Side-chain requirements of a minibinder against a phage tail assembly protein

A phenylalanine on one of the target's helices was the most distinctive residue of the site, with two binder helices gathered around it in the starting model. Nearby lay a helical stretch bearing arginines and a loop of mixed nonpolar and charged residues. The target was a phage tail assembly protein from Eubacteriales, possibly a single domain of it, and the binder had 90 residues.

Target sequence: MSAIDNKQLKAAQAEAATATDTYTHVFKKPFTYEDKTYEQLTLDFGSLTGRDFMAIDREVREREGRVPIVPVYDTSFLMRMVCRASKEKIDYDTIVAAPFAEFNAIRDKARSFLLRTEM

Starting binder sequence: SEEEKLKKLIDYYLENKKDEILKRIKKKGLKESDFEKIKEQIQENRSDFAGLFYILKKAKDKEMYDMLKEQFSHDIMILVDSAINELKNQ

Computed backbone of the complex, before any changes:
Amino acid sequence: MSAIDNKQLKAAQAEAATATDTYTHVFKKPFTYEDKTYEQLTLDFGSLTGRDFMAIDREVREREGRVPIVPVYDTSFLMRMVCRASKEKIDYDTIVAAPFAEFNAIRDKARSFLLRTEM
Amino acid sequence: SEEEKLKKLIDYYLENKKDEILKRIKKKGLKESDFEKIKEQIQENRSDFAGLFYILKKAKDKEMYDMLKEQFSHDIMILVDSAINELKNQ
């Protein structure tokens, strides 16, 4: 492997090693919903446990009347992950009301966490 | 192409839910013509459905297929609500 290739490999390995199970999302404009304003969300996906994932599965089944058989591609499941990971304790009705582009960016981070952990 | 098939599937679900989406559009004070803008916004994010679409095509029985279709439809409606909220705030 050439020196340039080795440097690129080490940079990718460093990025993967610092690829955190935490994501801080800074809203382009403060997000306000039902008298609550969020300038950012601090999402600690690494803090989620098996009990959290079981609870999310139960919430989808109970509140939506369906089985989340493919969680990594289930938007409701992913956004409930966001709620449980959020230091700000954002609830489901609030996060799904976020601006579309930012909603998608947050969802992508939750999906990436699941794909990385092979859940 | 598979991308064209996915585009058609998303359009099918959006048209099938049109009356419900129009109610949500009107509730937010938007116009009925904004339905086409919502469809365009969902289609701009069509790639987000590629994984689920792939799994749906490989469903082994009717029960799994029906459950995957329900998940697909539910996902679309969540994104529709987000797109409506985005458009309202413009």
């Amino acid at each position: 492997m050439s020196a340039i290739d080795n440097k690129q490999l080490k940079a990718a390995q460093a990025e993967a090693a610092t690829a955190t199970d935490t994501y801080t999302h800074v809203f382009k404009k403060p997000f306000t919903y039902e008298d609550k304003t969020y300038e950012q969300l601090t999402l600690d996906f690494g803090s989620l446990t098996g009990r959290d994932f079981m609870a999310i599965d139960r919430e989808v089944r109970e509140r939506e009347g369906r089985v989340p058989i493919v969680p990594v591609y289930d938007t409701s499941f992913l956004m409930r992950m966001v709620c449980r990971a959020s230091k700000e304790k954002i609830d489901y009705d609030t996060i799904v009301a976020a601006p579309f582009a930012e909603f998608n960016a947050i969802r992508d981070k939750a999906r990436s966490f699941l794909l990385r952990t092979e859940m | 192409s598979e991308e064209e098939k996915l585009k058609k599937l998303i359009d099918y679900y959006l048209e099938n839910k049109k009356d419900e989406i129009l109610k949500r559009i009107k509730k937010k004070g938007l116009k009925e013509s904004d339905f086409e803008k919502i469809k365009e916004q969902i289609q701009e994010n069509r790639s987000d459905f590629a994984g689920l679409f792939y799994i749906l095509k490989k469903a082994k029985d009717k029960e799994m297929y029906d459950m995957l279709k329900e998940q697909f439809s539910h996902d679309i409606m969540i994104l529709v609500d987000s797109a409506i909220n985005e458009l309202k705030n413009q």

All structures and binding changes described here were computed, and none was measured. Substitutions always refer to the binder, whose second helix held the positions from 41 to 55 and whose third held those from 64 to 89. Each variant was built on the current lead, initially the starting design, and compared with it.

1. The first variant combined Q41I with L68H. Q41 had rested against the target's phenylalanine, F100, and L68 against target loop residue I69. The variant was predicted to be a much weaker binder than the current lead. It could not be placed reliably on the target, so its contacts were unknown. A polar histidine may have been a poor partner for I69, although Q41I could also have been responsible.

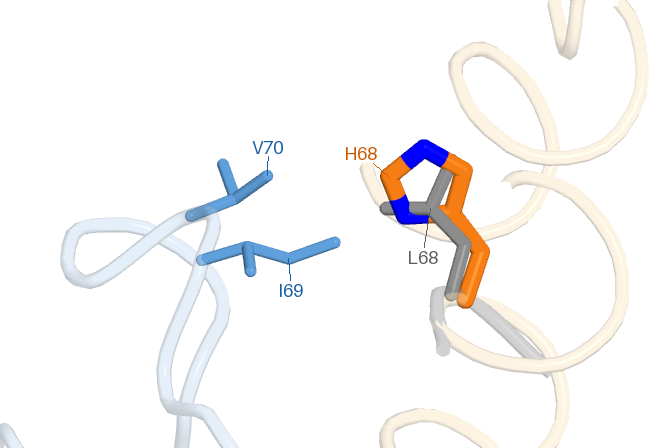
L68H beside target I69 and V70, with the old side chain gray, the new one orange and target residues blue. The close-ups each come from a single predicted structure, whose polar contacts are dashed; the description keeps to bonds found in a majority of the models.

2. L52F, Q71L and I78Y were made together. L52 had grazed target Y73, Q71 had hydrogen-bonded to the backbone of target V70 and Y73, and I78 had lain against target T75, S76 and F103. Once these were made, the modelled grip was far looser, with no dependable binding geometry. Leucine cannot form the glutamine's hydrogen bonds, and the larger aromatic rings may have caused crowding.

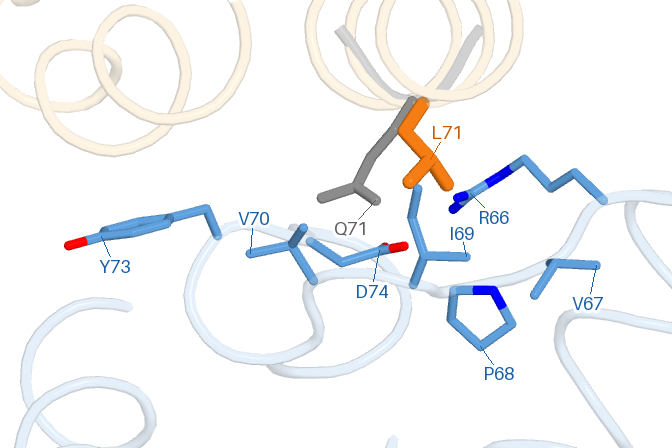
Q71L, superposed on the earlier pose, near target V70, Y73 and D74.

3. L68V, Q71R and L79N altered the leucine touching target I69, the glutamine bonded to the target loop, and a leucine contacting target F100, F103 and R107. Predicted affinity decreased sharply, and the binder's placement was again uncertain. Arginine might have been repelled by target R66, but the three effects could not be separated.

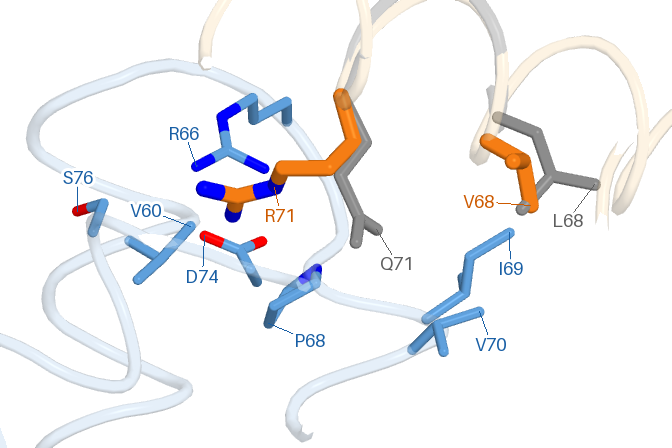
Q71R and L68V, superposed on the earlier pose, near target R66, I69, V70 and D74.

4. D48W replaced an aspartate salt-bridged to target R107, and S82R a serine that bonded to the backbone of target A98 and nestled against its F100 and F103. The pair was judged likely to be highly detrimental to binding. No trustworthy complex emerged. Tryptophan forfeited a charge pair, and arginine was probably too large for the serine's niche.

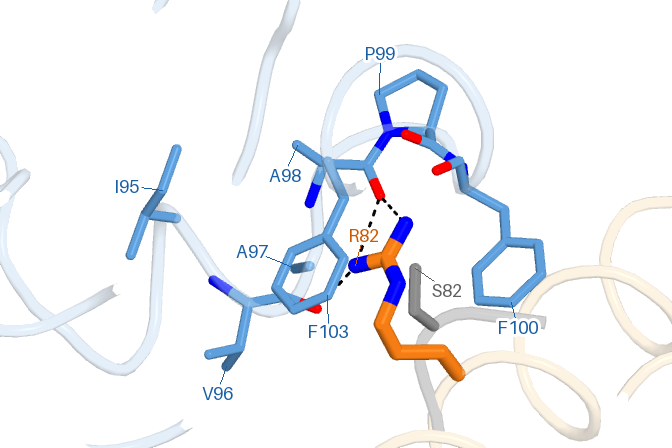
S82R among target A98, P99, F100 and F103.

5. H74N and I78M changed neighbouring turns of the third helix. H74 had hydrogen-bonded to target E64 and touched target R66, while I78 had met target T75, S76 and F103. With both in place, predicted binding rose, and this variant became the current lead. N74 retained only the R66 contact, and M78 kept T75 and S76. Several contacts disappeared elsewhere, including the bond from binder S82 to target A98. Flexible methionine may have fitted more comfortably than branched isoleucine, but the contacts did not explain the gain.

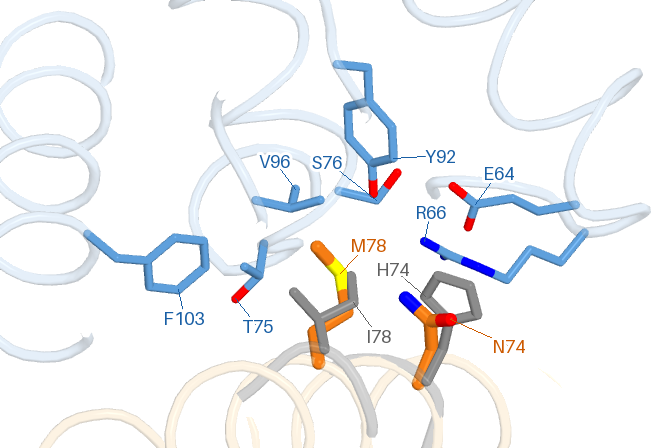
I78M and H74N with target E64, R66, T75, S76 and F103.

6. M67Q and L79D replaced nonpolar residues, M67 beside target I69 and L79 beside target F100 and R107. The resulting binder was expected to bind less avidly, and the lead was retained. Q67 still touched I69, while D79 stayed against F100 and formed a salt bridge with R107. Because that pairing looked favorable, the cost may have come from setting a polar amide against I69, or from placing D79 close to binder D75.

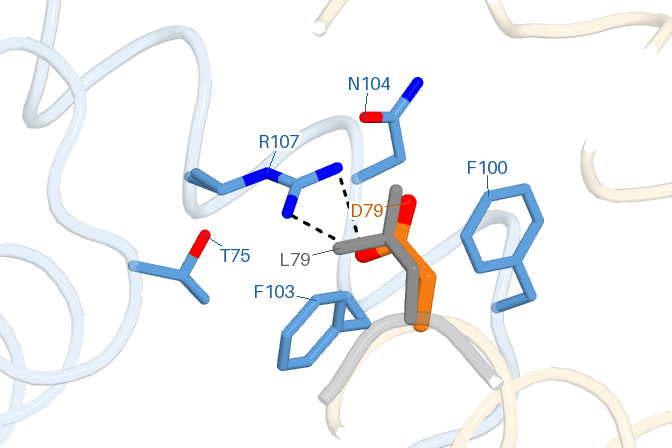
L79D near target F100, F103 and R107.

7. G51E, L68I and N85Q were introduced together. G51 had only brushed target Y73, L68 had leaned on target I69, and N85 had skimmed target V96 and A97. This variant was a far weaker binder in the prediction. E51 reached Y73, but binder I55 lost that ring, I68 scarcely met I69, and Q85 remained marginal. The glutamate may have traded a nonpolar contact for a less suitable charged one.

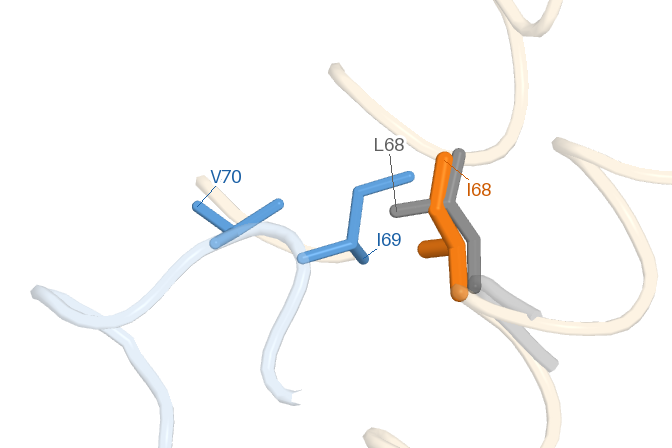
L68I beside target I69 and V70.

8. The next variant carried D75N, L79D and N89E. D75 had hydrogen-bonded to target T75 while lying near the like charge of target D74. L79 had touched target F100 and R107, and N89 had no consistent partner. Once these were made, the computed grip was much tighter, and all three were carried forward in a new lead. N75 kept its bonds to T75 and added one to the backbone of target Y73, D79 paired with R107, and E89 just reached target P99. Binder D48 also gained target R111, and binder M78 gained target V96. Relief of repulsion together with new salt bridges plausibly explained the result, although no substitution was isolated.

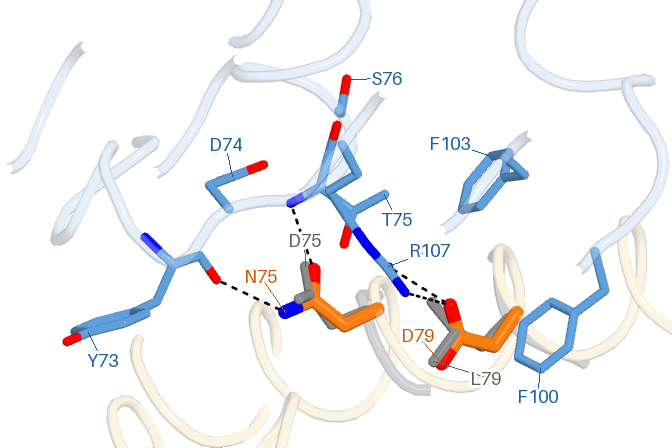
D75N and L79D with target Y73, D74, T75, F100 and R107.

9. N85Y and E86W changed residues that hydrogen-bonded to the target backbone, N85 at A97 and E86 at F100 and A101. Modelled affinity decreased greatly relative to the current lead. Y85 lay against A97 and W86 against target P99, F100 and A101, but the hydrogen bonds were gone. Aromatic bulk apparently could not replace polar contacts with exposed backbone.

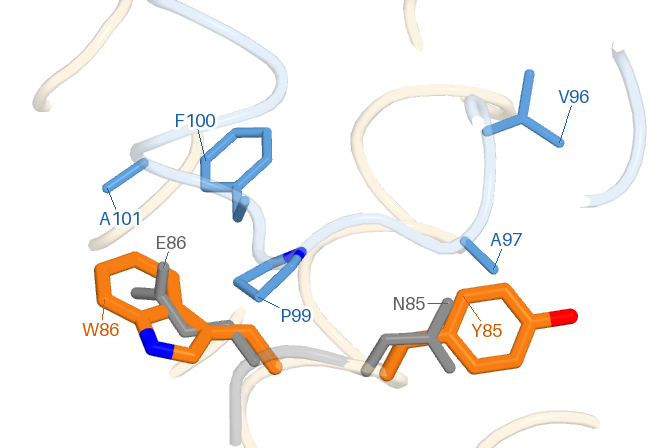
E86W and N85Y near target A97, P99, F100 and A101.

10. D48E lengthened the acid paired with target R107 and R111, and D79N neutralized the other acid paired with R107. These conservative changes were predicted to be strongly detrimental. E48 kept both salt bridges, whereas N79 offered R107 only a hydrogen bond. Binder M78 lost target V96, and binder S82 and N85 each lost a backbone bond. The missing charge, or a shift imposed by the longer acid, may have unsettled the third helix.

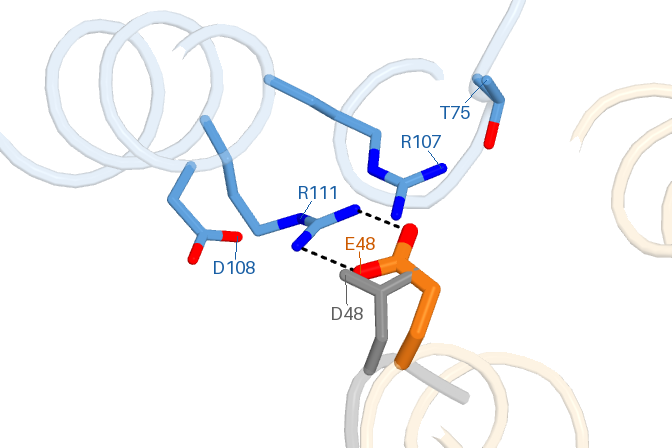
D48E near target R107, D108 and R111.

11. L68V and Q71S shortened two side chains facing the target loop, where L68 had touched I69 and Q71 had bonded to the backbone of V70 and Y73. With both in place, predicted binding stayed about level, and the lead was unchanged. V68 made little contact with I69, but S71 found new hydrogen bonds to target R66 and D74, which may have compensated. Neither original side chain was therefore indispensable in this model.

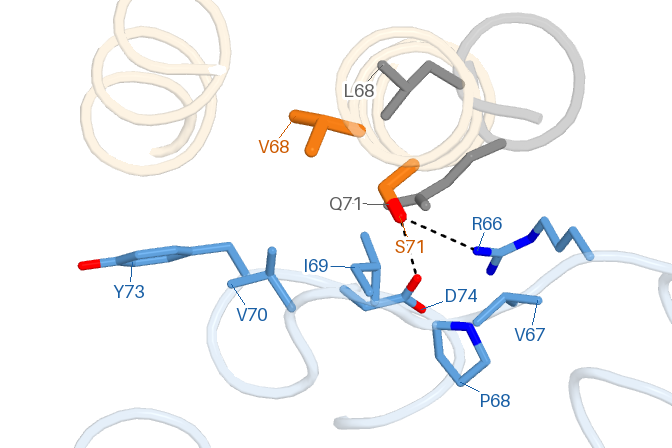
Q71S and L68V with target R66, I69, V70, Y73 and D74.

12. M64W, M67L and A83P were combined. M64 had lightly touched target I69, M67 had rested on it, and A83 had grazed target F100. The binder was expected to bind far less avidly, and its position could not be established. Proline lacks the backbone hydrogen that sustains a helix and may have distorted the segment facing F100, though the other substitutions could have contributed.

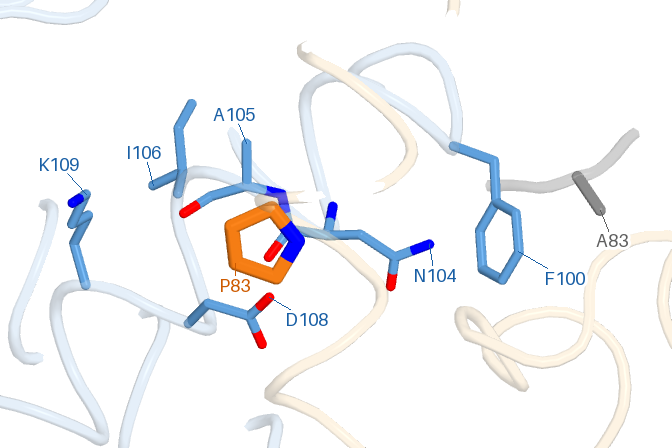
A83P, superposed on the earlier pose, near target F100 and N104.

13. M67F and N75Y put aromatic rings in place of the methionine beside target I69 and the asparagine bonded to target Y73 and T75. The variant was computed to be much weaker than the current lead, with no credible docked arrangement. Tyrosine was probably too large to reproduce the close hydrogen bonds of N75, and the effect of F67 remained unresolved.

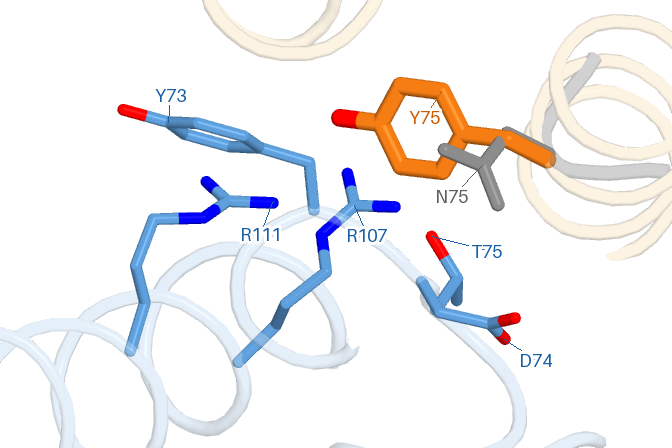
N75Y, superposed on the earlier pose, near target Y73, D74 and T75.

14. L68F enlarged the residue against target I69, and E86R reversed the charge of the one bonded to the backbone of target F100 and A101. Once these were made, the predicted grip loosened greatly. F68 reached both I69 and target V70, but R86 merely touched F100. Those backbone positions begin a target helix, where free amide groups suit a carboxylate, so arginine was the likelier liability.

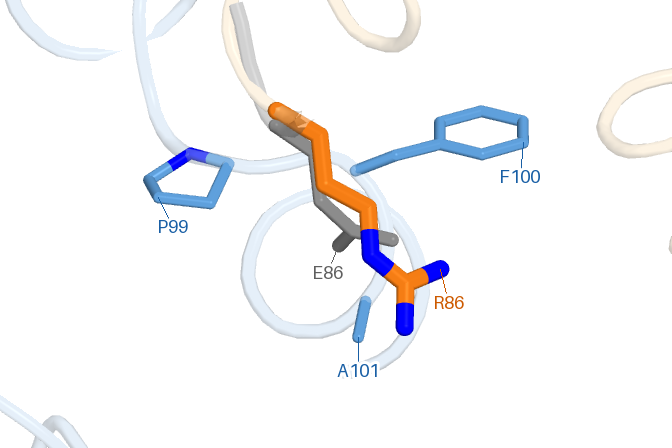
E86R beside target P99, F100 and A101.

15. M67Q, N75D and D79M altered the contact with target I69, the hydrogen bonds to target Y73 and T75, and the salt bridge to target R107. Computed affinity decreased markedly. Q67 still met I69, D75 lost the Y73 bond and again lay near target D74, and M79 touched target F100, F103 and R107 without a charge pair. This largely undid the chemistry of the eighth variant, supporting its importance, although M67Q confounded the comparison.

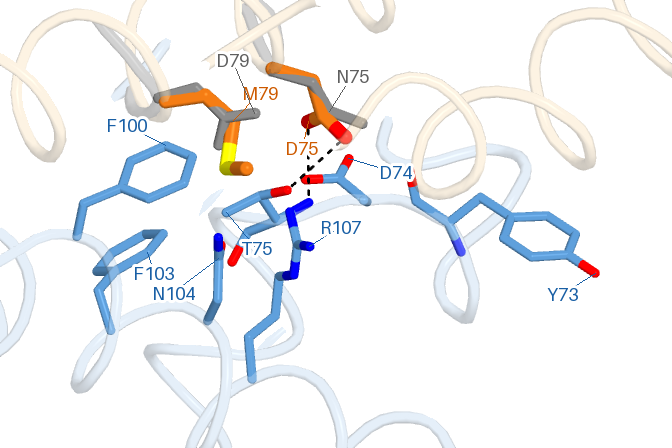
N75D and D79M with target Y73, D74, T75, F100 and R107.

16. L52D and N75E introduced acids where L52 had lain against target Y73 and N75 had bonded to target Y73 and T75. The pair was likely, by prediction, to be very detrimental to binding. The complex was too uncertain to inspect, but both charges would have approached target D74, and repulsion was a reasonable inference.

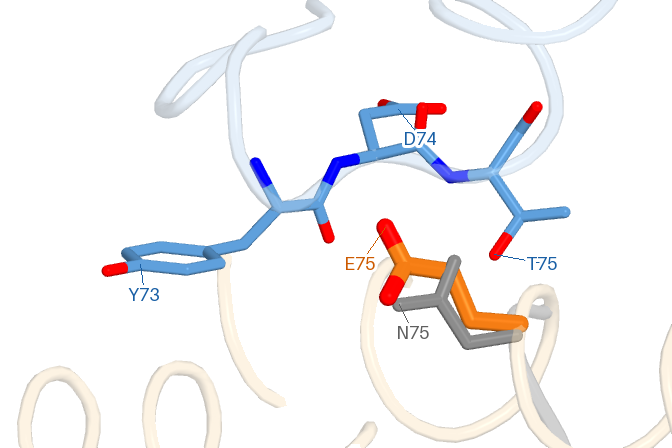
N75E, superposed on the earlier pose, near target Y73, D74 and T75.

17. G51F added a ring where glycine had brushed target Y73, and E86T shortened the residue bonded to the backbone of target F100 and A101. With both in place, predicted binding fell, though less steeply than for most variants. F51 contacted target V70 and Y73 while binder I55 lost Y73, as had happened with G51E. T86 kept only the F100 bond, perhaps preserving part of the glutamate's role.

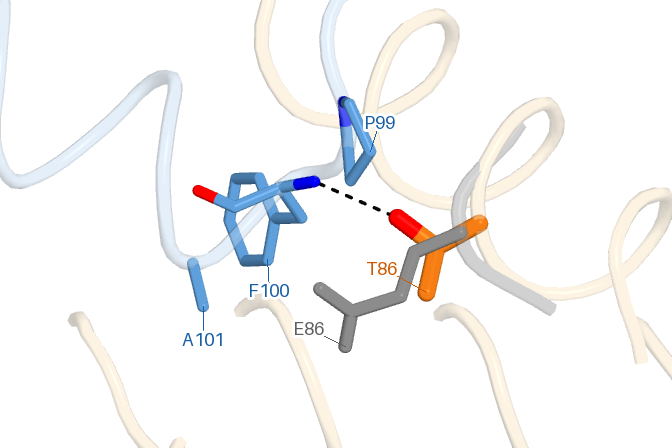
E86T beside target P99, F100 and A101.

The eighth variant was the best overall. It carried H74N, D75N, I78M, L79D and N89E, had a confidently modelled interface, and was predicted to bind far better than the starting design.

Final binder sequence: SEEEKLKKLIDYYLENKKDEILKRIKKKGLKESDFEKIKEQIQENRSDFAGLFYILKKAKDKEMYDMLKEQFSNNIMMDVDSAINELKEQ

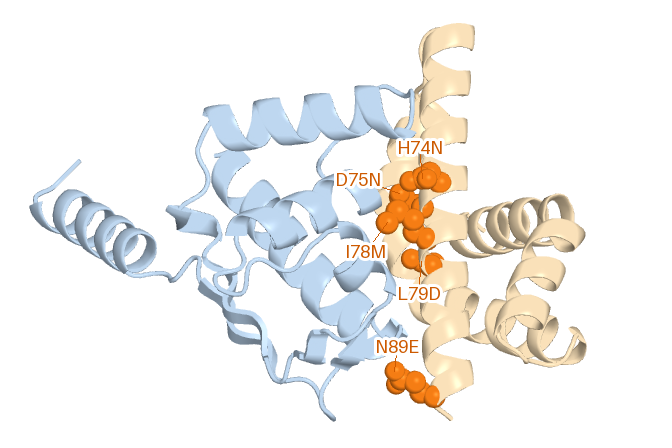
The final complex, with the target pale blue, the binder pale orange and side chains that differ from the start as orange spheres.

Since every variant combined substitutions, the preferences at individual positions remained inferences. Around target F100, the predictions favored contact from binder Q41 and N45, a small serine at 82, and backbone hydrogen bonds from N85 and E86. They favored aspartates at binder positions 48 and 79 opposite target R107 and R111, provided that position 75 held a neutral asparagine to bond with target Y73 and T75 without repelling its D74. Methionine at 78, introduced with N74, suited the surface formed by target T75, S76, Y92 and V96.

Along the target loop, the predictions favored nonpolar binder residues at 52, 55, 67 and 68, glycine at 51, and a hydrogen-bonding side chain at 71, where serine was tolerated alongside V68. They disfavored acids near target D74, proline within the third helix, and bulky or positive replacements for the polar residues that engaged the target backbone.